# Side-chain requirements of a minibinder against a Saccharopolyspora PAS domain S-box protein

A histidine lay on a strand at one side of the binding site, offering a ring that could both form hydrogen bonds and support nonpolar side chains. It belonged to the target, a PAS domain S-box protein from Saccharopolyspora, which was paired with an 83-residue helical minibinder. All structures and effects described here were predictions from a structural model, plausible but unverified by experiment.

Target sequence: MNDFDDRSAVVIADPSGTIQHFNADAELLFGHPAGEAVGASLDLIVPPDFQQAHWAGYYRAMDAAHADLDGTPLHLPVTCRDGQIRVFPGVFSVLRDPYGHALGAVATYAPARDDAEPFTPVATEPAPAQRVGPGAG

Starting binder sequence: MDEEEALRRAEALAPELERLLDDPDASEQEVLRRFIRLPQLVNQFADGFGASGELEKRYRLQFEAYKAIVERVLAWLRRRRER

Co-folded model of the target and the binder:
């Protein structure tokens, strides 16, 4: 496995934004126990300053069964259990059926890489939930 | 990656994931690694349902298989968490 797959946090949510799966690496990376995360809203991990924009985008993606940023590497801010907001590289994809209905979404997050250009945890500055990675195009 | 290549990879990956779901030694990491890849392969061509021809038939087959796999994986993950 490469560095992304080996320690990828995985979060799966249904169309209402309720967490259905939260793997061991998500527990390690974010600090939230899976037993508390499963059944909770995605607001558990979306920082408060971004929740409104996140829900607008999430429901749009669920209604369309499509997201423009599907599969695009992003820098995703996460509210960790200790209250700190940390930014991780991540990707999400819409889970869809053949009739254009969204079944939910899956997101993967990687640890911050010490040897790459660091991205600063956004503890005091809200970052947009939009694309902020190297490929703005 | 062109549409044909993505479909071929999805067509190969889906049975591999089904085999893992039946394998008592399969790890959650092995299952999740394949599971997250499937939407990446098929979603780039989801609008292809408007296309005609042989690719549409293969798309429909893949999305039907994919829906069943999503349901199986979620059930499989739930059972492991409850153990």
């Amino acid at each position: 496995m490469n560095d992304f797959d080996d320690r990828s946090a995985v979060v799966i949510a249904d169309p209402s934004g309720t967490i259905q799966h939260f793997n061991a690496d998500a527990e390690l990376l974010f600090g939230h126990p899976a037993g508390e995360a499963v059944g909770a809203s995605l607001d558990l991990i979306v920082p408060p300053d971004f929740q409104q924009a996140h829900w607008a985008g999430y429901y749009r993606a669920m209604d369309a069964a499509h997201a423009d940023l599907d599969g695009t590497p992003l820098h995703l801010p996460v509210t960790c259990r200790d209250g700190q907001i940390r930014v991780f590289p991540g990707v999400f994809s819409v889970l869809r059926d053949p009739y254009g209905h969204a079944l939910g979404a899956v997101a993967t997050y990687a640890p911050a890489r010490d040897d790459a250009e660091p991205f600063t945890p956004v503890a005091t500055e809200p970052a947009p939930a939009q694309r902020v990675g190297p490929g703005a195009g | 990656m062109d549409e044909e290549e993505a479909l071929r990879r999805a067509e190969a990956l889906a049975p591999e994931l089904e085999r893992l779901l039946d394998d008592p030694d399969a790890s959650e990491q092995e299952v999740l690694r394949r599971f997250i890849r499937l939407p990446q392969l098929v979603n780039q061509f989801a609008d292809g349902f408007g296309a005609s021809g042989e690719l549409e038939k293969r798309y429909r087959l893949q999305f039907e298989a994919y829906k069943a796999i999503v349901e199986r994986v979620l059930a499989w993950l739930r059972r492991r968490r409850e153990r």

Beside that histidine, His21, the target's strands presented a hydrophobic surface that included Val10, Ile12 and Leu95. The site continued to Asp70 and Arg96, and to a loop bearing Pro98 and Tyr99. The binder covered it with helices 2 and 3. Each step introduced mutations into the best design so far, called the template, and they were carried forward only if the variant improved on it.

1. The first step, L32M+P39G, changed helix 2 of the binder. Leu32 had rested against the target's Val10, His21 and Asn23, and Pro39 against its Ser93 and Leu95. The pair was predicted to render the binder far less potent at binding the target. No reliable binding arrangement emerged, so new contacts could not be assigned. Loss of the proline ring and the leucine branch may have removed shapes that fitted the strands, but their separate effects were not resolved here.

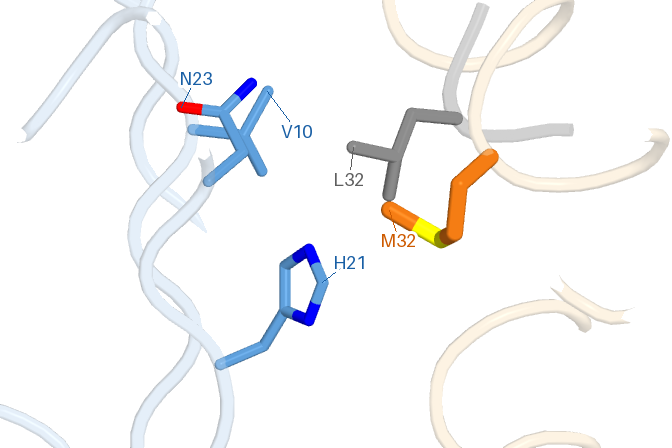
L32M beside target residues Val10, His21 and Asn23, with the old side chain in gray, the new one in orange and the target's residues in blue. Throughout, dashed lines are the polar contacts of just the one model drawn; the discussion ignores those that don't recur across predictions.

2. F35M+F63L replaced two aromatic residues of the binder. Phe35 in helix 2 had touched the target's Ile12 and Leu95, while Phe63 in helix 3 had lain along its Arg96, Asp97 and Pro98. Relative to the template, the mutations seemed to strongly disfavor complex formation in the model. Met35 retained only Ile12, and Leu63 only Pro98. The binder's Ile36 and Val70 gained contact with Val10 and Leu95, respectively, but this apparently did not make up for the surface covered by one or both rings.

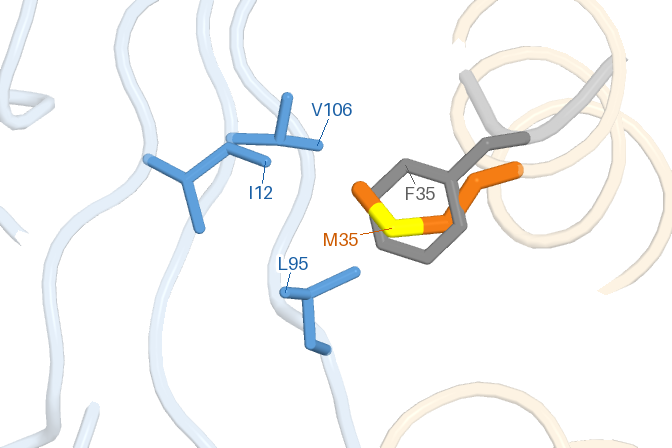
F35M with target residues Ile12, Leu95 and Val106.

3. The binder was altered by L77A, which shortened a helix 3 leucine lying against the target's His21. Its predicted grip on the target was thereby greatly loosened. Ala77 still touched His21, and the binder's Ile36 gained contact with target Val10, so the contacts alone did not explain the loss. A methyl group may simply have covered too little of the histidine ring.

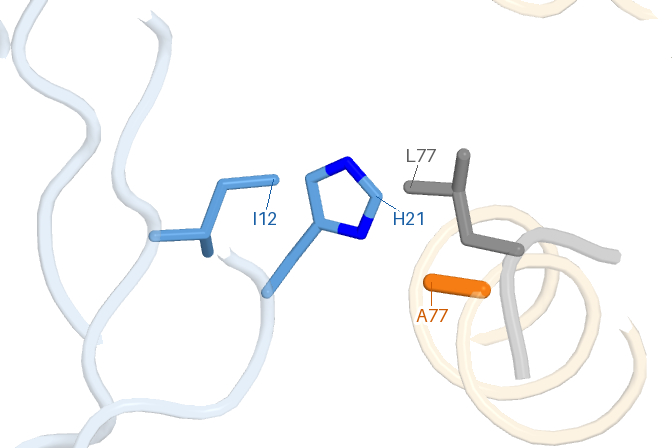
L77A with target residues Ile12 and His21.

4. N43E+L77F involved both interface helices. The binder's Asn43 had hydrogen-bonded to the target's Asp70, Arg96 and Val94 backbone, and Leu77 had contacted His21. The variant was predicted to be strongly affinity-lowering, and its position on the target was uncertain. Glutamate would bring a negative charge near Asp70 and remove a hydrogen-bond donor, while phenylalanine might crowd His21. Either could have been responsible.

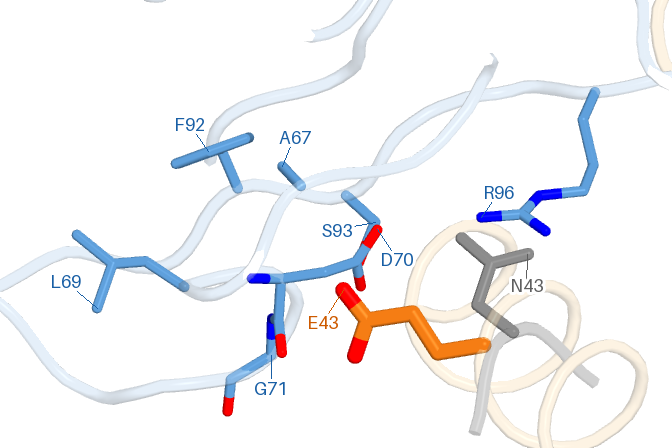
N43E, superimposed on the template's pose, with target residues Ala67, Leu69, Asp70, Gly71, Phe92, Ser93 and Arg96.

5. E64D shortened an acidic side chain in helix 3, where Glu64 had touched the target's Pro98 and hydrogen-bonded to its Tyr99. The mutation was computed to leave the binder about as potent as before, and the template was retained. Asp64 made only marginal contact with either loop residue. Because so little changed when these interactions faded, they probably offered little net benefit, as is common for polar contacts that compete with water.

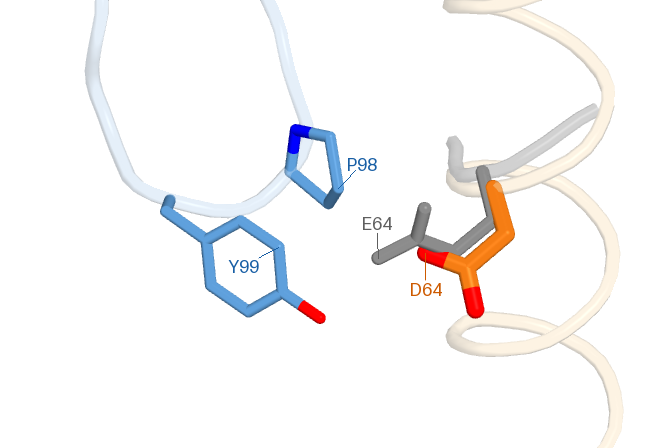
E64D with target residues Pro98 and Tyr99.

6. L32M was made alone, replacing the binder leucine that had contacted the target's Val10, His21 and Asn23. Relative to the template, it was predicted to disfavor complex formation. Met32 kept only Val10, which the binder's Ile36 now also touched. The flexible, unbranched methionine seemed a poorer fit despite being hydrophobic. The penalty was smaller than in step 1, suggesting that P39G had added to the loss there.

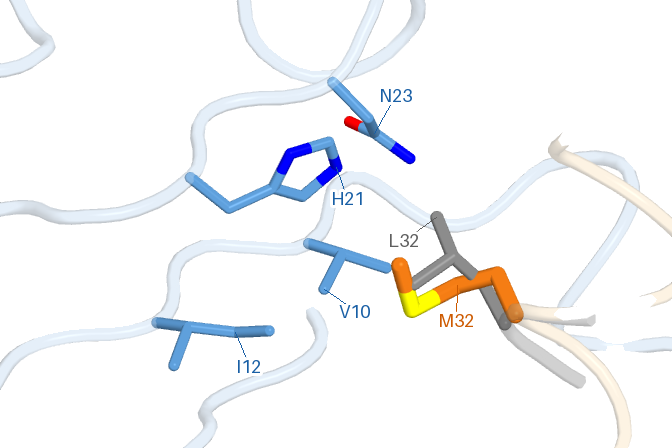
L32M with target residues Val10, Ile12, His21 and Asn23.

7. L32D+L77T put polar side chains in place of the binder leucines that shared the target's His21, with Leu32 also covering Val10 and Asn23. The binder's modelled grip became far looser, and no well-defined complex was obtained. Burying aspartate against Val10 would be costly, because a carboxylate must give up its surrounding water. The shorter threonine may also have left His21 poorly covered.

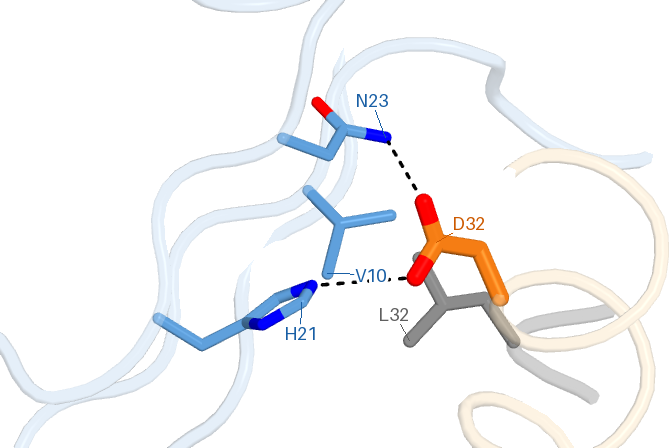
L32D with target residues Val10, His21 and Asn23.

8. R81I replaced an arginine near the end of the binder's helix 3 that had leaned on the target's Val38. The prediction classed this variant as affinity-lowering. Ile81 only grazed Val38 and His21. Reach therefore seemed more useful than added hydrophobicity here, since the long arginine chain could span a gap that the compact isoleucine could not.

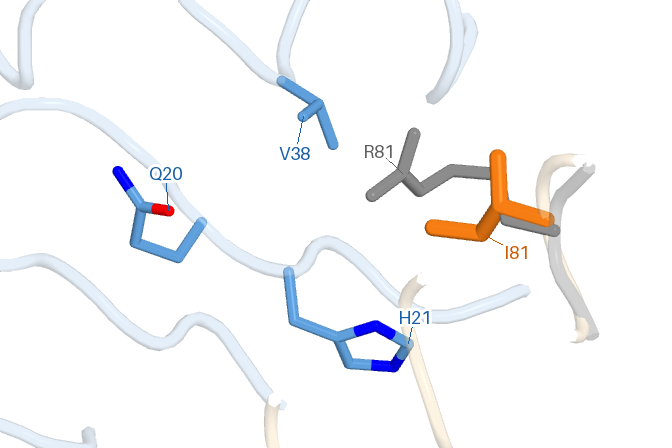
R81I with target residues Gln20, His21 and Val38.

9. L77Q exchanged the binder leucine on the target's His21 for an amide of broadly similar size. It was expected to render the binder much less potent, and the variant could not be placed on the target with confidence. Although glutamine can hydrogen-bond to histidine, this result and that of L77A suggested a need for both adequate bulk and a nonpolar surface.

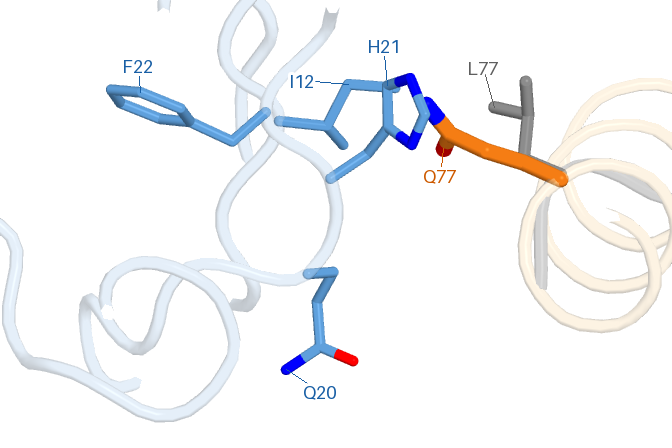
L77Q, superimposed on the template's pose, with target residues Ile12, Gln20, His21 and Phe22.

10. L32Y+R33I changed adjacent residues of helix 2. Leu32 had sat against the target's Val10, His21 and Asn23, whereas Arg33 had no persistent partner on the target. Compared with the template, the pair was computed to strongly disfavor complex formation, and it yielded no dependable contacts. Tyrosine may have been too large for the space occupied by leucine. Removing a positive charge near the target's acidic N-terminal segment could also have contributed.

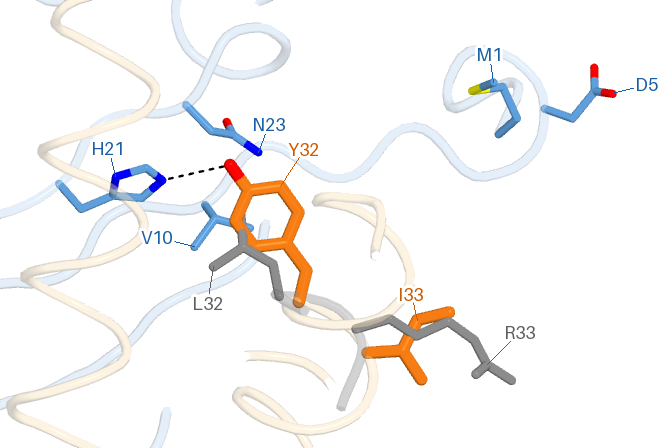
L32Y+R33I with target residues Met1, Asp5, Val10, His21 and Asn23.

11. The binder was altered by E28L+L74V. Glu28 in helix 2 had hydrogen-bonded to the target's His21, and Leu74 in helix 3 had touched its Ile12. The predicted grip was greatly weakened, leaving the binding geometry unresolved. A leucine side chain cannot form that hydrogen bond, and valine is shorter and less suited to a helix than leucine, so both mutations were plausible causes.

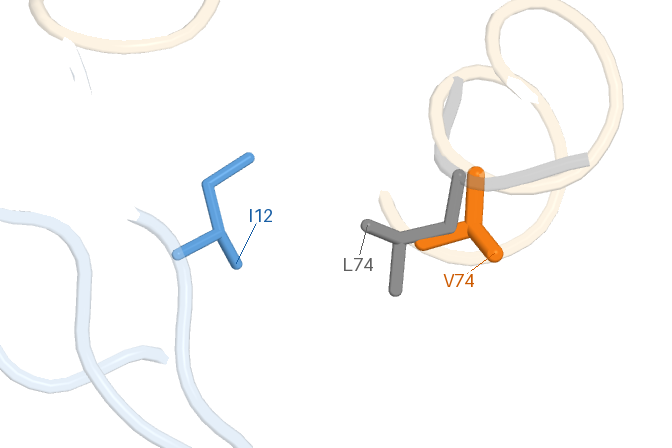
L74V, superimposed on the template's pose, with target residue Ile12.

12. L77M substituted another hydrophobic residue for the binder leucine against the target's His21. The variant was modelled as strongly affinity-lowering. Met77 still contacted His21, and the binder's Glu64 gained packing against target Tyr99, so no lost partner accounted for the result. Taken with the alanine and glutamine variants, it implied that leucine's branched shape mattered in addition to its size and hydrophobicity.

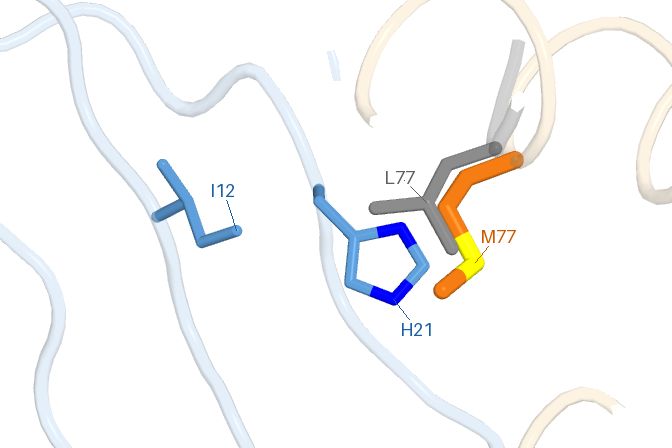
L77M with target residues Ile12 and His21.

13. Q29R+L77H replaced the binder's Gln29, which had hydrogen-bonded from helix 2 to the backbone of target Asp6, and Leu77, the partner of His21. The mutations were predicted to render the binder far less potent. No trustworthy arrangement of the complex was found. A polar, flat histidine was probably a poor substitute for leucine, in keeping with the single mutations at that position, but the effect of Arg29 remained unknown.

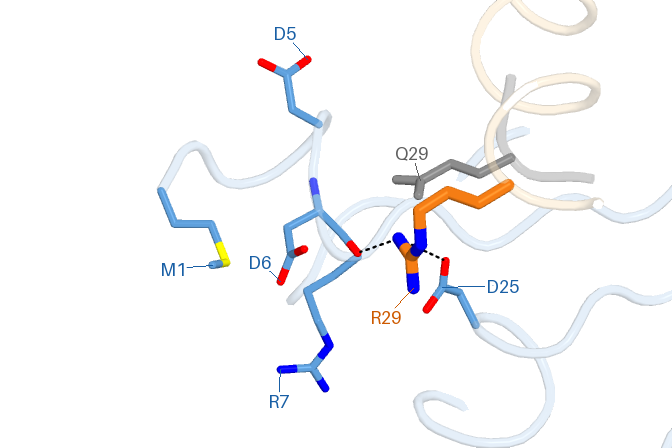
Q29R with target residues Met1, Asp5, Asp6, Arg7 and Asp25.

14. N43V removed the helix 2 amide that had linked the binder to the target's Asp70, Arg96 and Val94 backbone. Relative to the template, predicted complex formation was strongly disfavored, and the binder had no clear placement. Valine cannot make side-chain hydrogen bonds and may have left these polar groups without a partner. Its branching close to the backbone could also have strained the helix. This step isolated the sensitivity of position 43, which step 4 could not do.

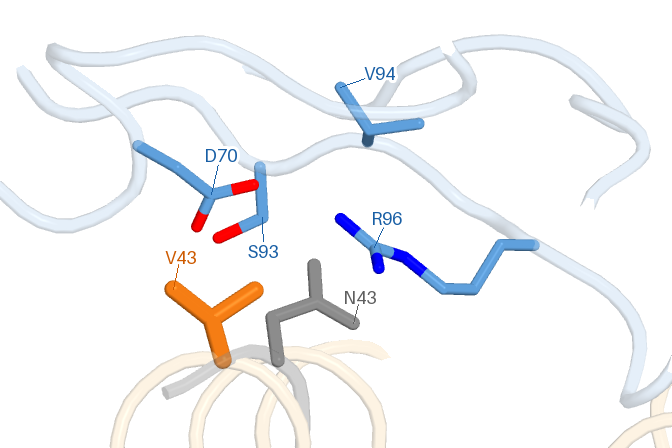
N43V, superimposed on the template's pose, with target residues Asp70, Ser93, Val94 and Arg96.

15. L32T+L77V placed smaller, β-branched residues at the binder positions that had met the target's His21 and, in the case of Leu32, Val10 and Asn23. The computed hold on the target was much looser, and new contacts could not be established. Shorter reach and lower helix propensity were both reasonable explanations, although neither mutation was examined alone.

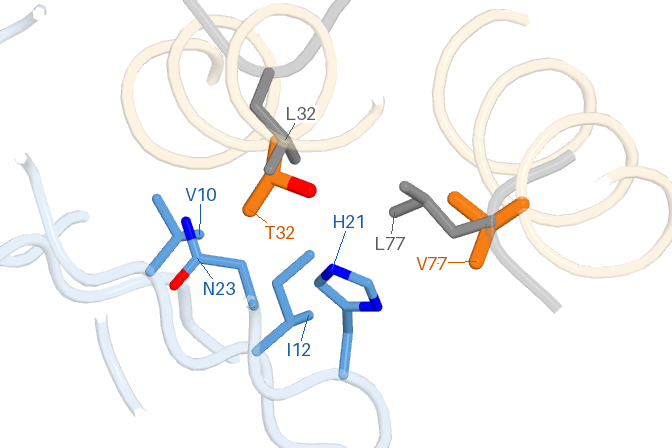
L32T+L77V with target residues Val10, Ile12, His21 and Asn23.

16. E28T replaced the helix 2 glutamate that had hydrogen-bonded to the target's His21. The variant was predicted to lower affinity substantially. Thr28 made no lasting contact with the target, presumably because its hydroxyl could not reach the histidine. In contrast to the glutamate shortened in step 5, this one appeared to supply an important interaction through its length, its charge or both.

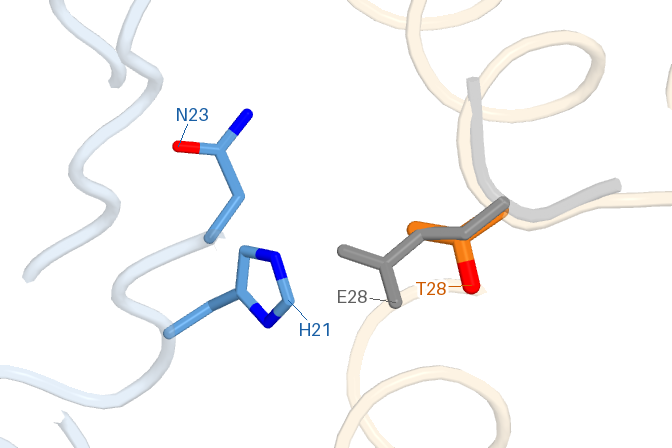
E28T with target residues His21 and Asn23.

17. E64G removed the helix 3 side chain that had touched the target's Pro98 and hydrogen-bonded to Tyr99. It was predicted to render the binder more potent, and the variant became the template. Gly64 scarcely met either residue, but the surrounding packing shifted. The binder's Tyr59 gained contact with Pro98, and its Asn43 and Tyr66 settled against target Arg96, while Phe63 lost contact with that arginine. Aspartate had given up the same direct interactions without benefit, so the gain may have come from removing the bulk or charge entirely, allowing the helix to sit differently against the loop.

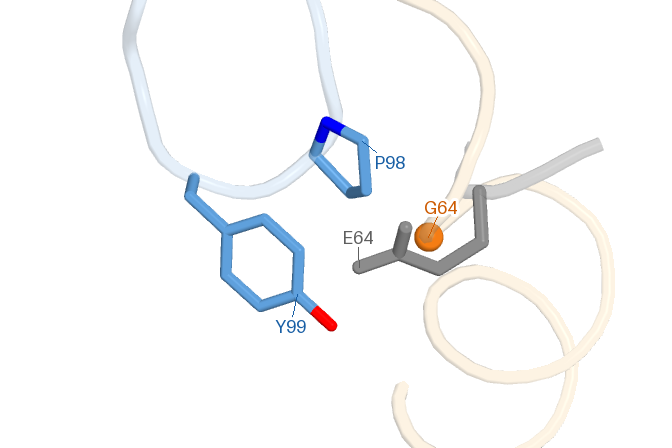
E64G with target residues Pro98 and Tyr99.

18. D2S+V42I was introduced into the template carrying E64G. Neither Asp2, in the binder's N-terminal loop, nor Val42, in helix 2, had maintained contact with the target. Relative to that template, the pair seemed to favor complex formation in the model, and both mutations were kept. Ser2 and Ile42 likewise lacked stable target partners, so direct contacts did not explain the gain. Serine might have altered capping of the first helix, or isoleucine might have improved packing within the binder, but neither could be credited separately.

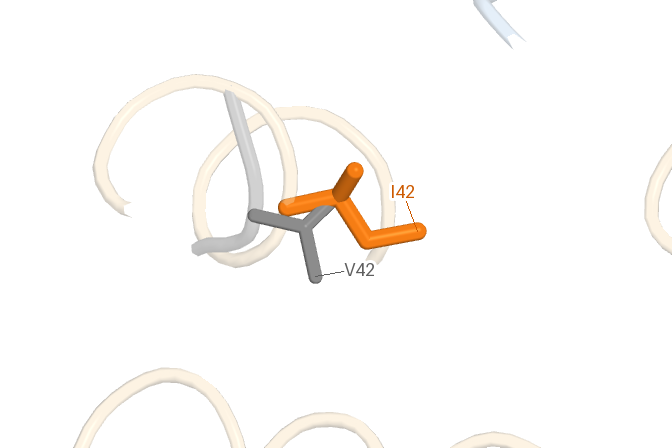
V42I, with no target residue near enough to be drawn.

The best design overall carried D2S+V42I+E64G. It was predicted to bind far better than the starting design, and its interface was modelled with confidence.

Final binder sequence: MSEEEALRRAEALAPELERLLDDPDASEQEVLRRFIRLPQLINQFADGFGASGELEKRYRLQFGAYKAIVERVLAWLRRRRER

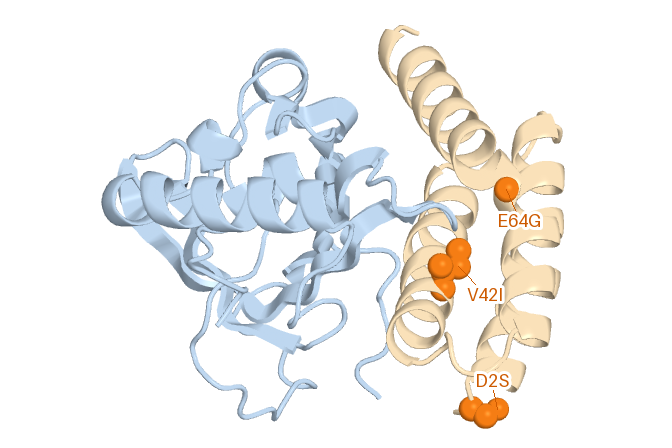
The whole final complex, with the target in pale blue, the binder in pale orange and the side chains that differ from the start as orange spheres.

Around the target's His21, the predictions favored keeping the binder's Glu28 as a hydrogen-bond partner and Leu77 as a nonpolar cover, with Leu32 against neighboring Val10 and the long Arg81 reaching Val38 and His21. Even methionine was a poorer choice at either leucine position. Across the site, they favored the small amide of Asn43, which in the final complex hydrogen-bonded to the target's Asp70 and Val94 backbone and lay against Arg96.

Between these regions, the preferred designs covered the target's strands with Phe35, Ile36, Pro39 and Leu74, and its Pro98 with Phe63, although the evidence for these residues came only from contacts or paired mutations. The final model also contained salt bridges from the binder's Arg33 to target Asp6 and from its Asp47 to target Arg96, neither tested in isolation. At binder position 64, facing the Pro98 and Tyr99 loop, glycine was preferred to either acidic residue. The predictions thus favored leaving room at that loop, while avoiding smaller, polar or differently shaped replacements for the leucines, shorter side chains at positions 28 and 81, and loss of the amide at position 43.